# Side-chain replacements in a minibinder against FabZ

The target was the bacterial 3-hydroxyacyl-(acyl-carrier-protein) dehydratase FabZ.

Target sequence: MRFILVDTILELEPGKRITASKVLPASEELFRDHFPGFPVVPGVILTEMMAQAAGRCLDAEEAHPGRAMLGKINSATFREWVKPDQEIRLHATITQNRQSFATAECFAEVEGKQVCSAGLFFVFVPHEQFVVGHQDEILLTYWRTHPERRPKAR

Starting binder sequence: NNFMTDEELEEKLKALKKEVKGLMKLLKKNKVNSKFVDILLKNELEVIDEVLEKKEYDKEFVDTLGDAVAYITMIVGIAVKKAREEQRRKNQ

Computed backbone of the complex, before any changes:
Amino acid sequence: MRFILVDTILELEPGKRITASKVLPASEELFRDHFPGFPVVPGVILTEMMAQAAGRCLDAEEAHPGRAMLGKINSATFREWVKPDQEIRLHATITQNRQSFATAECFAEVEGKQVCSAGLFFVFVPHEQFVVGHQDEILLTYWRTHPERRPKAR
Amino acid sequence: NNFMTDEELEEKLKALKKEVKGLMKLLKKNKVNSKFVDILLKNELEVIDEVLEKKEYDKEFVDTLGDAVAYITMIVGIAVKKAREEQRRKNQ
């Protein structure tokens, strides 16, 4: 499995909020072991989905001294099982947005029902730690589809 | 302990502010020149001062500021270690 846990950005207000979607197909190898006869999306994967959505929201602002990285899971609650092939709608709201840290309140829903939630703390890692020229194709696709929504540079 | 008084939260903020200022002094002592680290320290100090000025204390937010100081402490430690290693190589 590639570790890209957002398929599509549906709505984006950079540095404020994001709605995104992900589908994990039943063919994903993780379901062979989690669990035989009872395939369910692991809670840690749902948490990572929400973190990747929130991190993209922060990075899209292009206003921080580095790339957003999950620094702490303040809370996570899983209320419903999520099965293969279900569309997962990911929601993140940035609750603190500072140069030195950010926080987000996140939830995921399936068929209009909230299935989990998380409170997440983000730190920033200097851009020079990462491969030069690497681009976030999920975010780039959103800007190509909605060019009028892209913030002006700076 | 979720039941902290405003006075206790204020004292924690003052302690965090002292930690941030100590890290700034440590960078200066070790001649660390990092724009990234300076931005983090400056912002953290500004946020702590903003809370102290408003006198509106929220335990969750004070804890979050503590988490941010912990991260910055780690980054400063890495930067100081690198600077000390560079100095040792220059003295060989």
């Amino acid at each position: 499995m590639r570790f890209i846990l957002v398929d599509t950005i549906l709505e984006l207000e950079p540095g404020k909020r994001i709605t995104a979607s992900k589908v994990l197909p039943a063919s994903e190898e993780l379901f062979r072991d989690h669990f035989p006869g009872f395939p369910v999306v692991p809670g840690v994967i749902l948490t990572e989905m929400m973190a990747q959505a929130a991190g993209r929201c922060l990075d899209a602002e292009e206003a921080h001294p580095g790339r957003a990285m999950l620094g702490k899971i303040n809370s996570a609650t899983f209320r419903e099982w999520v099965k293969p092939d279900q569309e997962i709608r990911l929601h993140a709201t940035i609750t603190q947005n500072r140069q030195s840290f950010a926080t987000a309140e996140c939830f995921a829903e399936v068929e209009g029902k909230q299935v989990c939630s998380a409170g997440l703390f983000f730190v920033f890692v200097p851009h020079e730690q990462f491969v030069v020229g690497h681009q976030d194709e999920i975010l780039l696709t959103y800007w190509r589809t909605h060019p009028e929504r892209r913030p002006k540079a700076r | 302990n979720n039941f902290m008084t405003d006075e206790e939260l204020e004292e924690k903020l003052k302690a965090l502010k002292k930690e941030v200022k100590g890290l700034m002094k440590l960078l200066k002592k070790n001649k660390v020149n990092s724009k990234f680290v300076d931005i983090l320290l400056k912002n953290e100090l500004e946020v702590i001062d903003e809370v102290l000025e408003k006198k509106e204390y929220d335990k969750e937010f004070v804890d979050t500021l503590g988490d941010a100081v912990a991260y910055i402490t780690m980054i400063v430690g890495i930067a100081v270690k690198k600077a000390r290693e560079e100095q040792r190589r220059k003295n060989q």

All structures and outcomes below were predicted by a structural model, and none was verified by measurement.

## F36H+N43Q

For the F36H+N43Q variant, expected binding was far weaker than that of the incumbent, the best design so far, here the starting binder. Both positions lay in the binder's second helix. F36 had nestled among target P65, F124, V125 and P126, while N43 had hydrogen-bonded to the target's Q99–S100 loop. With a more polar ring at one site and a longer amide at the other, the model found no reliable binding arrangement, and neither replacement could be singled out.

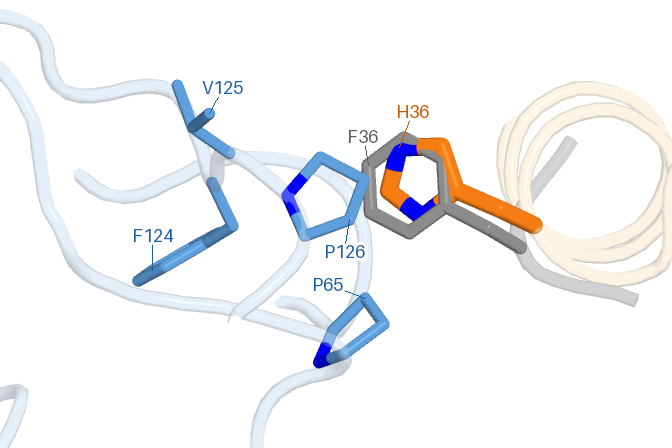
F36H beside target P65, F124, V125 and P126, with the old side chain in gray, the new one in orange and target residues in blue. Only one of the repeated predictions is pictured each time, with dashes for its possible hydrogen bonds; only those that persist from model to model count as bonds in the text.

## N43R

When N43R was introduced into the incumbent, predicted binding declined sharply. The binder's asparagine had reached the backbone of target Q99 and S100, as well as the S100 side chain. The arginine variant could not be placed with confidence. Plausibly, this side chain was too long for such close-range bonding and brought positive charge too near target R98.

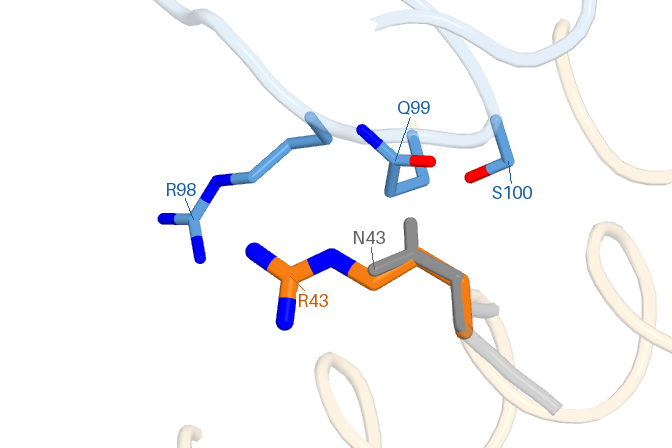
N43R laid onto the earlier design's pose, with target R98, Q99 and S100.

## I39L+F61Y

For the I39L+F61Y variant, binding probably deteriorated. Binder L39 rested on target P65, as isoleucine had. In the binder's third helix, Y61 kept phenylalanine's contacts with target Q96 and F101 and added a hydrogen bond to target R98. These contacts did not explain the decline, but they showed that an extra hydrogen bond need not make a better design.

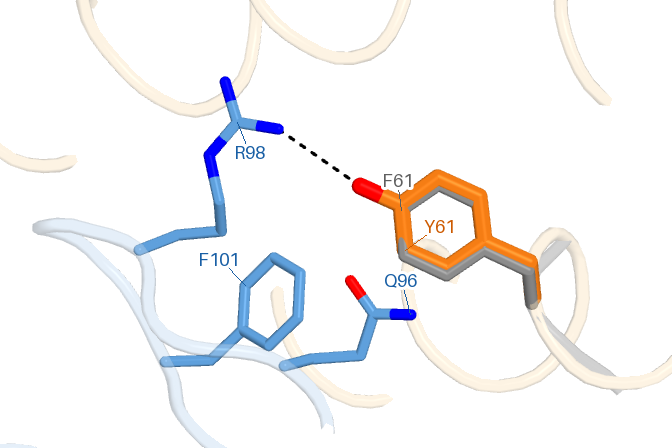
F61Y with target Q96, R98 and F101.

## F61W

Binding of the F61W variant was expected to fall far below the incumbent's. Like phenylalanine, the binder's tryptophan lay against target Q96 and F101, so no lost contact accounted for the result. The larger, fused ring may have fitted the available space less comfortably.

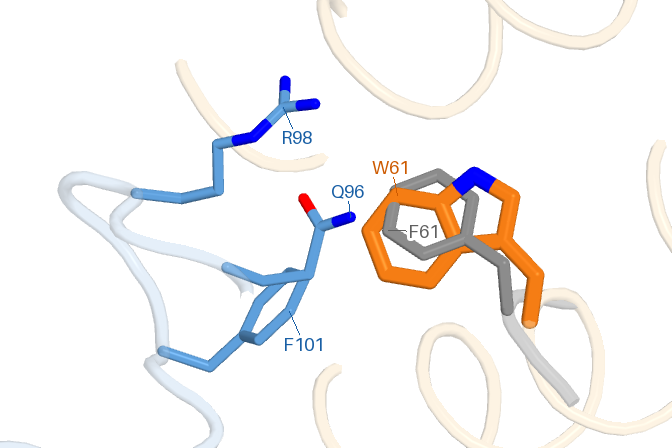
F61W with target Q96, R98 and F101.

## D67I

With D67I in place, modelled binding dropped steeply. D67, in the binder's third helix, had formed a salt bridge with target K72 while lying against target F121. The variant had no dependable docked structure. Isoleucine could offer the aromatic ring a nonpolar surface but could not pair with the lysine, which suggested that the charge mattered.

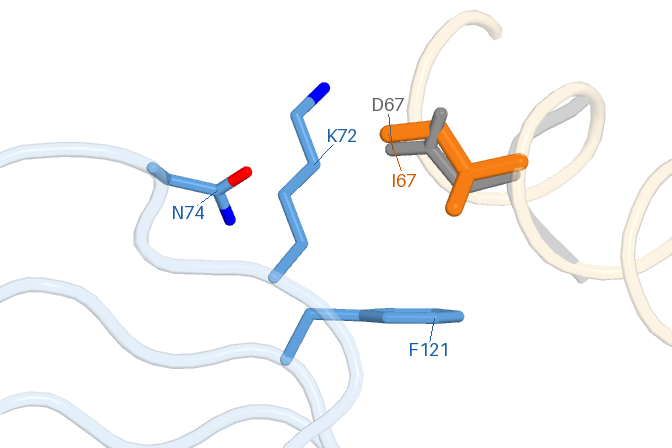
D67I laid onto the earlier design's pose, with target K72, N74 and F121.

## E44M+Y71F

For the E44M+Y71F variant, binding probably worsened greatly. Binder E44 had hydrogen-bonded to target S100, which methionine only grazed. Binder F71 still leaned on target V123 but, lacking tyrosine's hydroxyl, lost the hydrogen bond to the backbone of target F124. A new contact between binder A68 and target F121 did not compensate. Either missing bond, or both, could have been responsible.

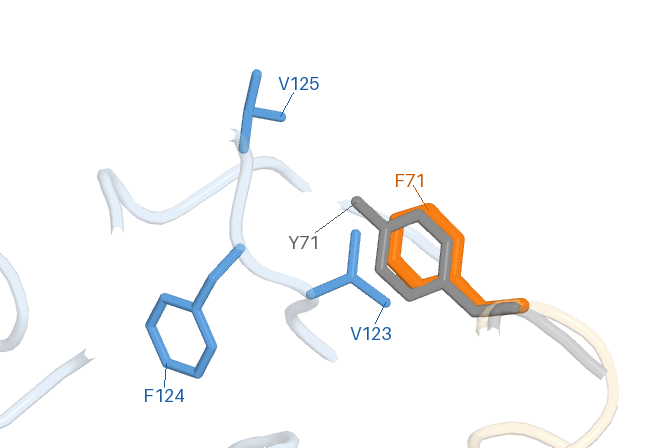
Y71F with target V123, F124 and V125.

## I39P+D67E

The I39P+D67E variant was expected to bind much more weakly than the incumbent, and its position on the target was uncertain. Binder I39 had touched target P65, and proline there would tend to disrupt the second helix. Glutamate at binder position 67 preserved the charge that had paired with target K72 but lengthened its reach. Because the replacements came together, the tolerance for glutamate remained unknown.

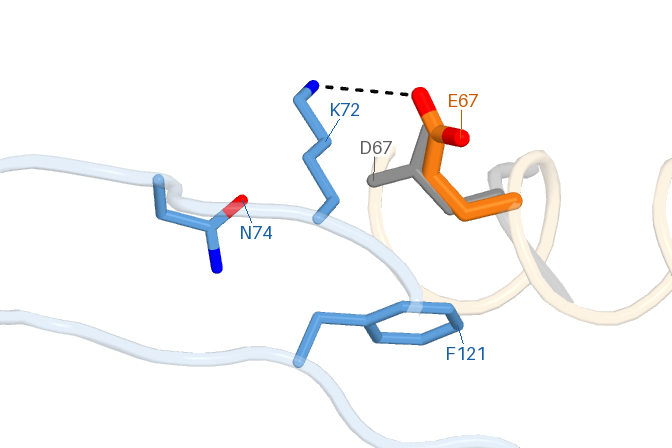
D67E with target K72, N74 and F121.

## F36M

Introducing F36M caused a large decline in predicted binding, and no convincing complex emerged. Methionine was still hydrophobic, but it substituted a flexible chain for the binder's flat ring among target P65, F124, V125 and P126. Prolines often stack against aromatic faces, so this site seemed to require shape as well as nonpolar character.

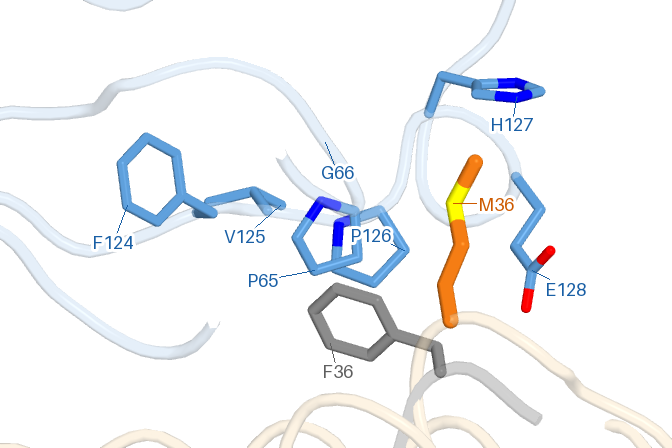
F36M with the surrounding target residues, including P65, F124, V125 and P126.

## N43S+T64I

For the N43S+T64I variant, binding probably improved. Binder S43 preserved asparagine's hydrogen bonds to the target's Q99–S100 loop with a shorter side chain. In the third helix, binder I64 retained threonine's contacts with target F101 and F121 and also reached target T103. Elsewhere, binder I39 met target Q99 and binder A68 met target F121.

Exchanging a hydroxyl for hydrocarbon plausibly suited the aromatic surface, and the smaller serine may have let the helix settle closer, although their contributions could not be separated. Both replacements were carried forward in the new incumbent.

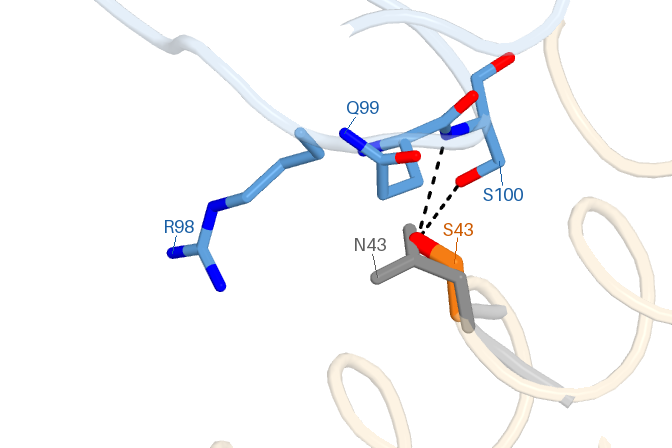
N43S with target R98, Q99 and S100.

## E44R

For the E44R variant, expected binding was far weaker than the new incumbent's. The binder's glutamate had hydrogen-bonded to target S100, whereas the arginine variant yielded no trustworthy arrangement. Arginine is longer, oppositely charged and a poor hydrogen-bond acceptor. Together with the earlier methionine variant, this suggested that the serine was best served by an acceptor at this position.

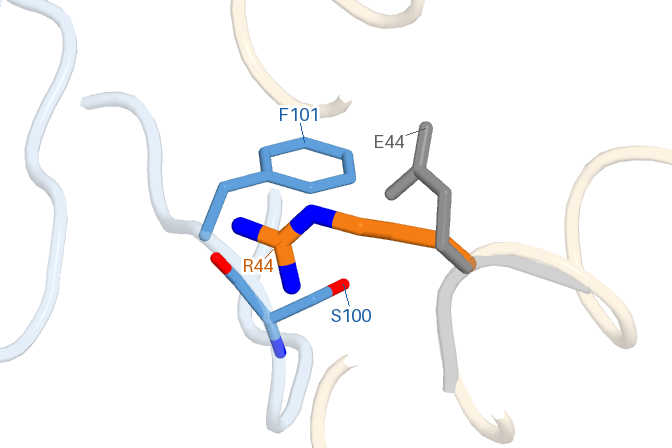
E44R laid onto the earlier design's pose, with target S100 and F101.

## F36E+E50W

When F36E+E50W was introduced, predicted binding fell heavily and the model could not settle on a placement. The first replacement put a charge where the binder's ring had occupied the nonpolar site around target P65 and V125. The second removed the acid that had formed a salt bridge with target R98. Both were chemically unpromising, but their separate costs were unresolved.

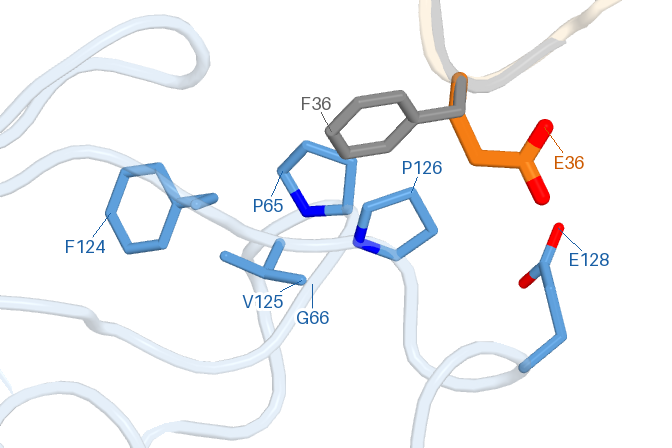
F36E laid onto the earlier design's pose, with target residues including P65, F124, V125 and P126.

## A68Y

For the A68Y variant, binding probably deteriorated severely. The methyl group of binder A68 had sat against target F101 and F121, and with tyrosine the complex was no longer well defined. Although aromatic neighbors might seem to invite another ring, the third helix apparently lay too close to the target to admit one.

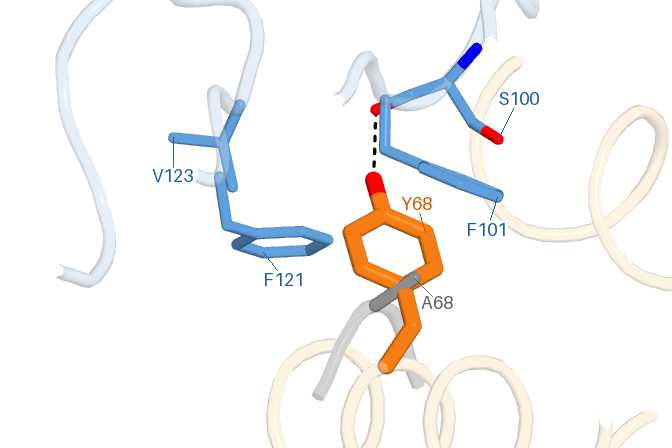
A68Y with target S100, F101, F121 and V123.

## S43D

The S43D variant was expected to bind more strongly than the incumbent. The binder's aspartate kept hydrogen bonds to the backbone and side chain of target S100. It gave up serine's bond to the backbone of target Q99 but gained a salt bridge with target R98. Binder L40 also came against target P65, and binder E44 packed against target S100.

A short acid apparently matched both the tight spacing and the positive charge of this loop, consistent with the poor showing of the longer arginine. S43D was retained, and this variant became the incumbent.

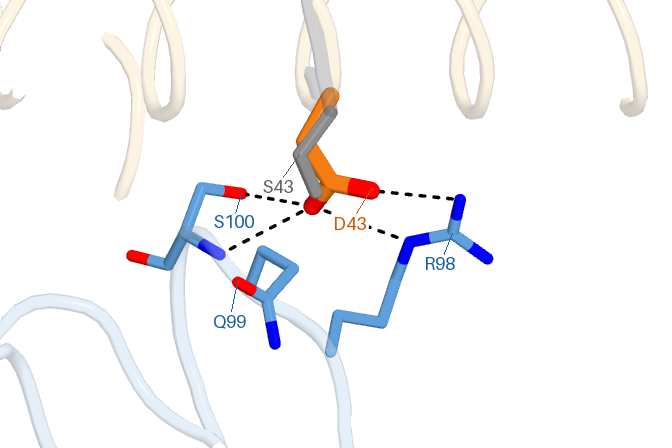
S43D with target R98, Q99 and S100.

## F36H

When F36H alone was introduced into this incumbent, modelled binding declined. Binder H36 still lay against target P65, V125 and P126, and it hydrogen-bonded to the backbone of target P65 and F124. However, it no longer packed against F124, and the packing just gained by binder L40 and E44 disappeared. The polar bonds seemingly could not make up for the larger, more hydrophobic phenyl ring.

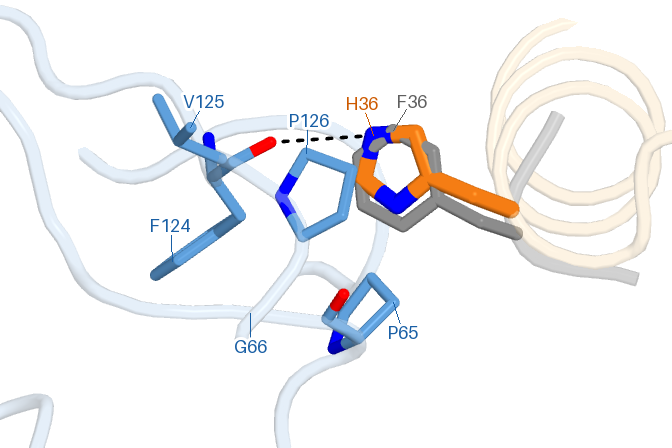
F36H with target P65, G66, F124, V125 and P126.

## E60K+F61Y

For the E60K+F61Y variant, binding probably remained about the same. Binder E60 had made no persistent target contact, whereas K60 formed a salt bridge with target E105. Binder Y61 stayed against target Q96 and F101, this time hydrogen-bonding to Q96, while binder E44 lost its packing on target S100. The new polar pairs may have barely repaid the cost of displacing water, or the replacements may have offset each other. The incumbent was kept.

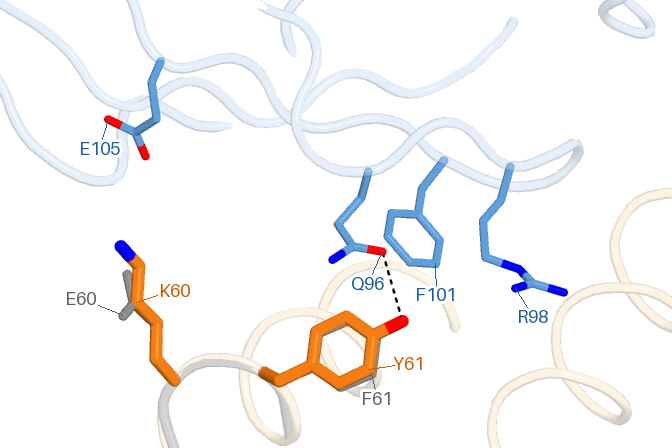
E60K+F61Y with target Q96, R98, F101 and E105.

## N43D+T64I and the preferences of the site

The best design overall differed from the start by N43D+T64I, with the aspartate reached by way of serine. It had a confidently modelled interface and was predicted to bind far better than the starting binder.

Final binder sequence: NNFMTDEELEEKLKALKKEVKGLMKLLKKNKVNSKFVDILLKDELEVIDEVLEKKEYDKEFVDILGDAVAYITMIVGIAVKKAREEQRRKNQ

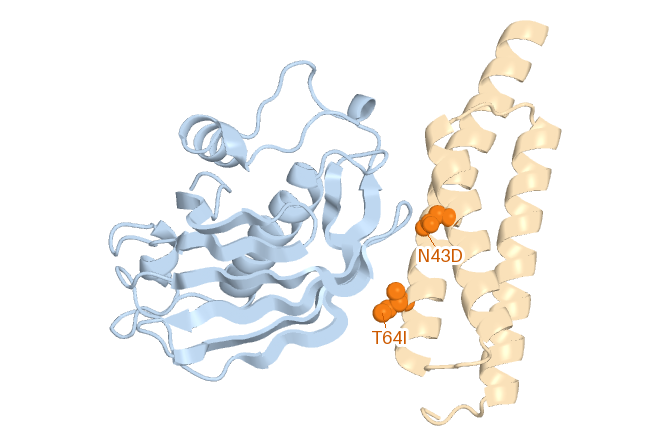
The whole final complex, with the target in pale blue, the binder in pale orange and the side chains that differ from the start as orange spheres.

Along the binder's second helix, the predictions favored phenylalanine at position 36 for the target's P65 and F124–P126 site, supported by nonpolar I39 and L40. The target's R98–S100 loop was best met by a short acid at binder position 43 and a hydrogen-bond acceptor at 44, with binder E50 also pairing with R98.

Along the third helix, the favored design covered the target surface around F101 and F121 with F61, I64, L65 and a small A68. Binder D67 supplied an acid for target K72, and binder Y71 offered a ring to target V123 and a hydroxyl to the backbone of target F124.

The predictions argued against replacing the binder's F36, placing arginine at 43 or 44, using tryptophan at 61 or tyrosine at 68, and exchanging the acid at 67 for a nonpolar side chain. Added polar contacts offered no assured gain, and the favored side chains matched the available space as well as the local chemistry.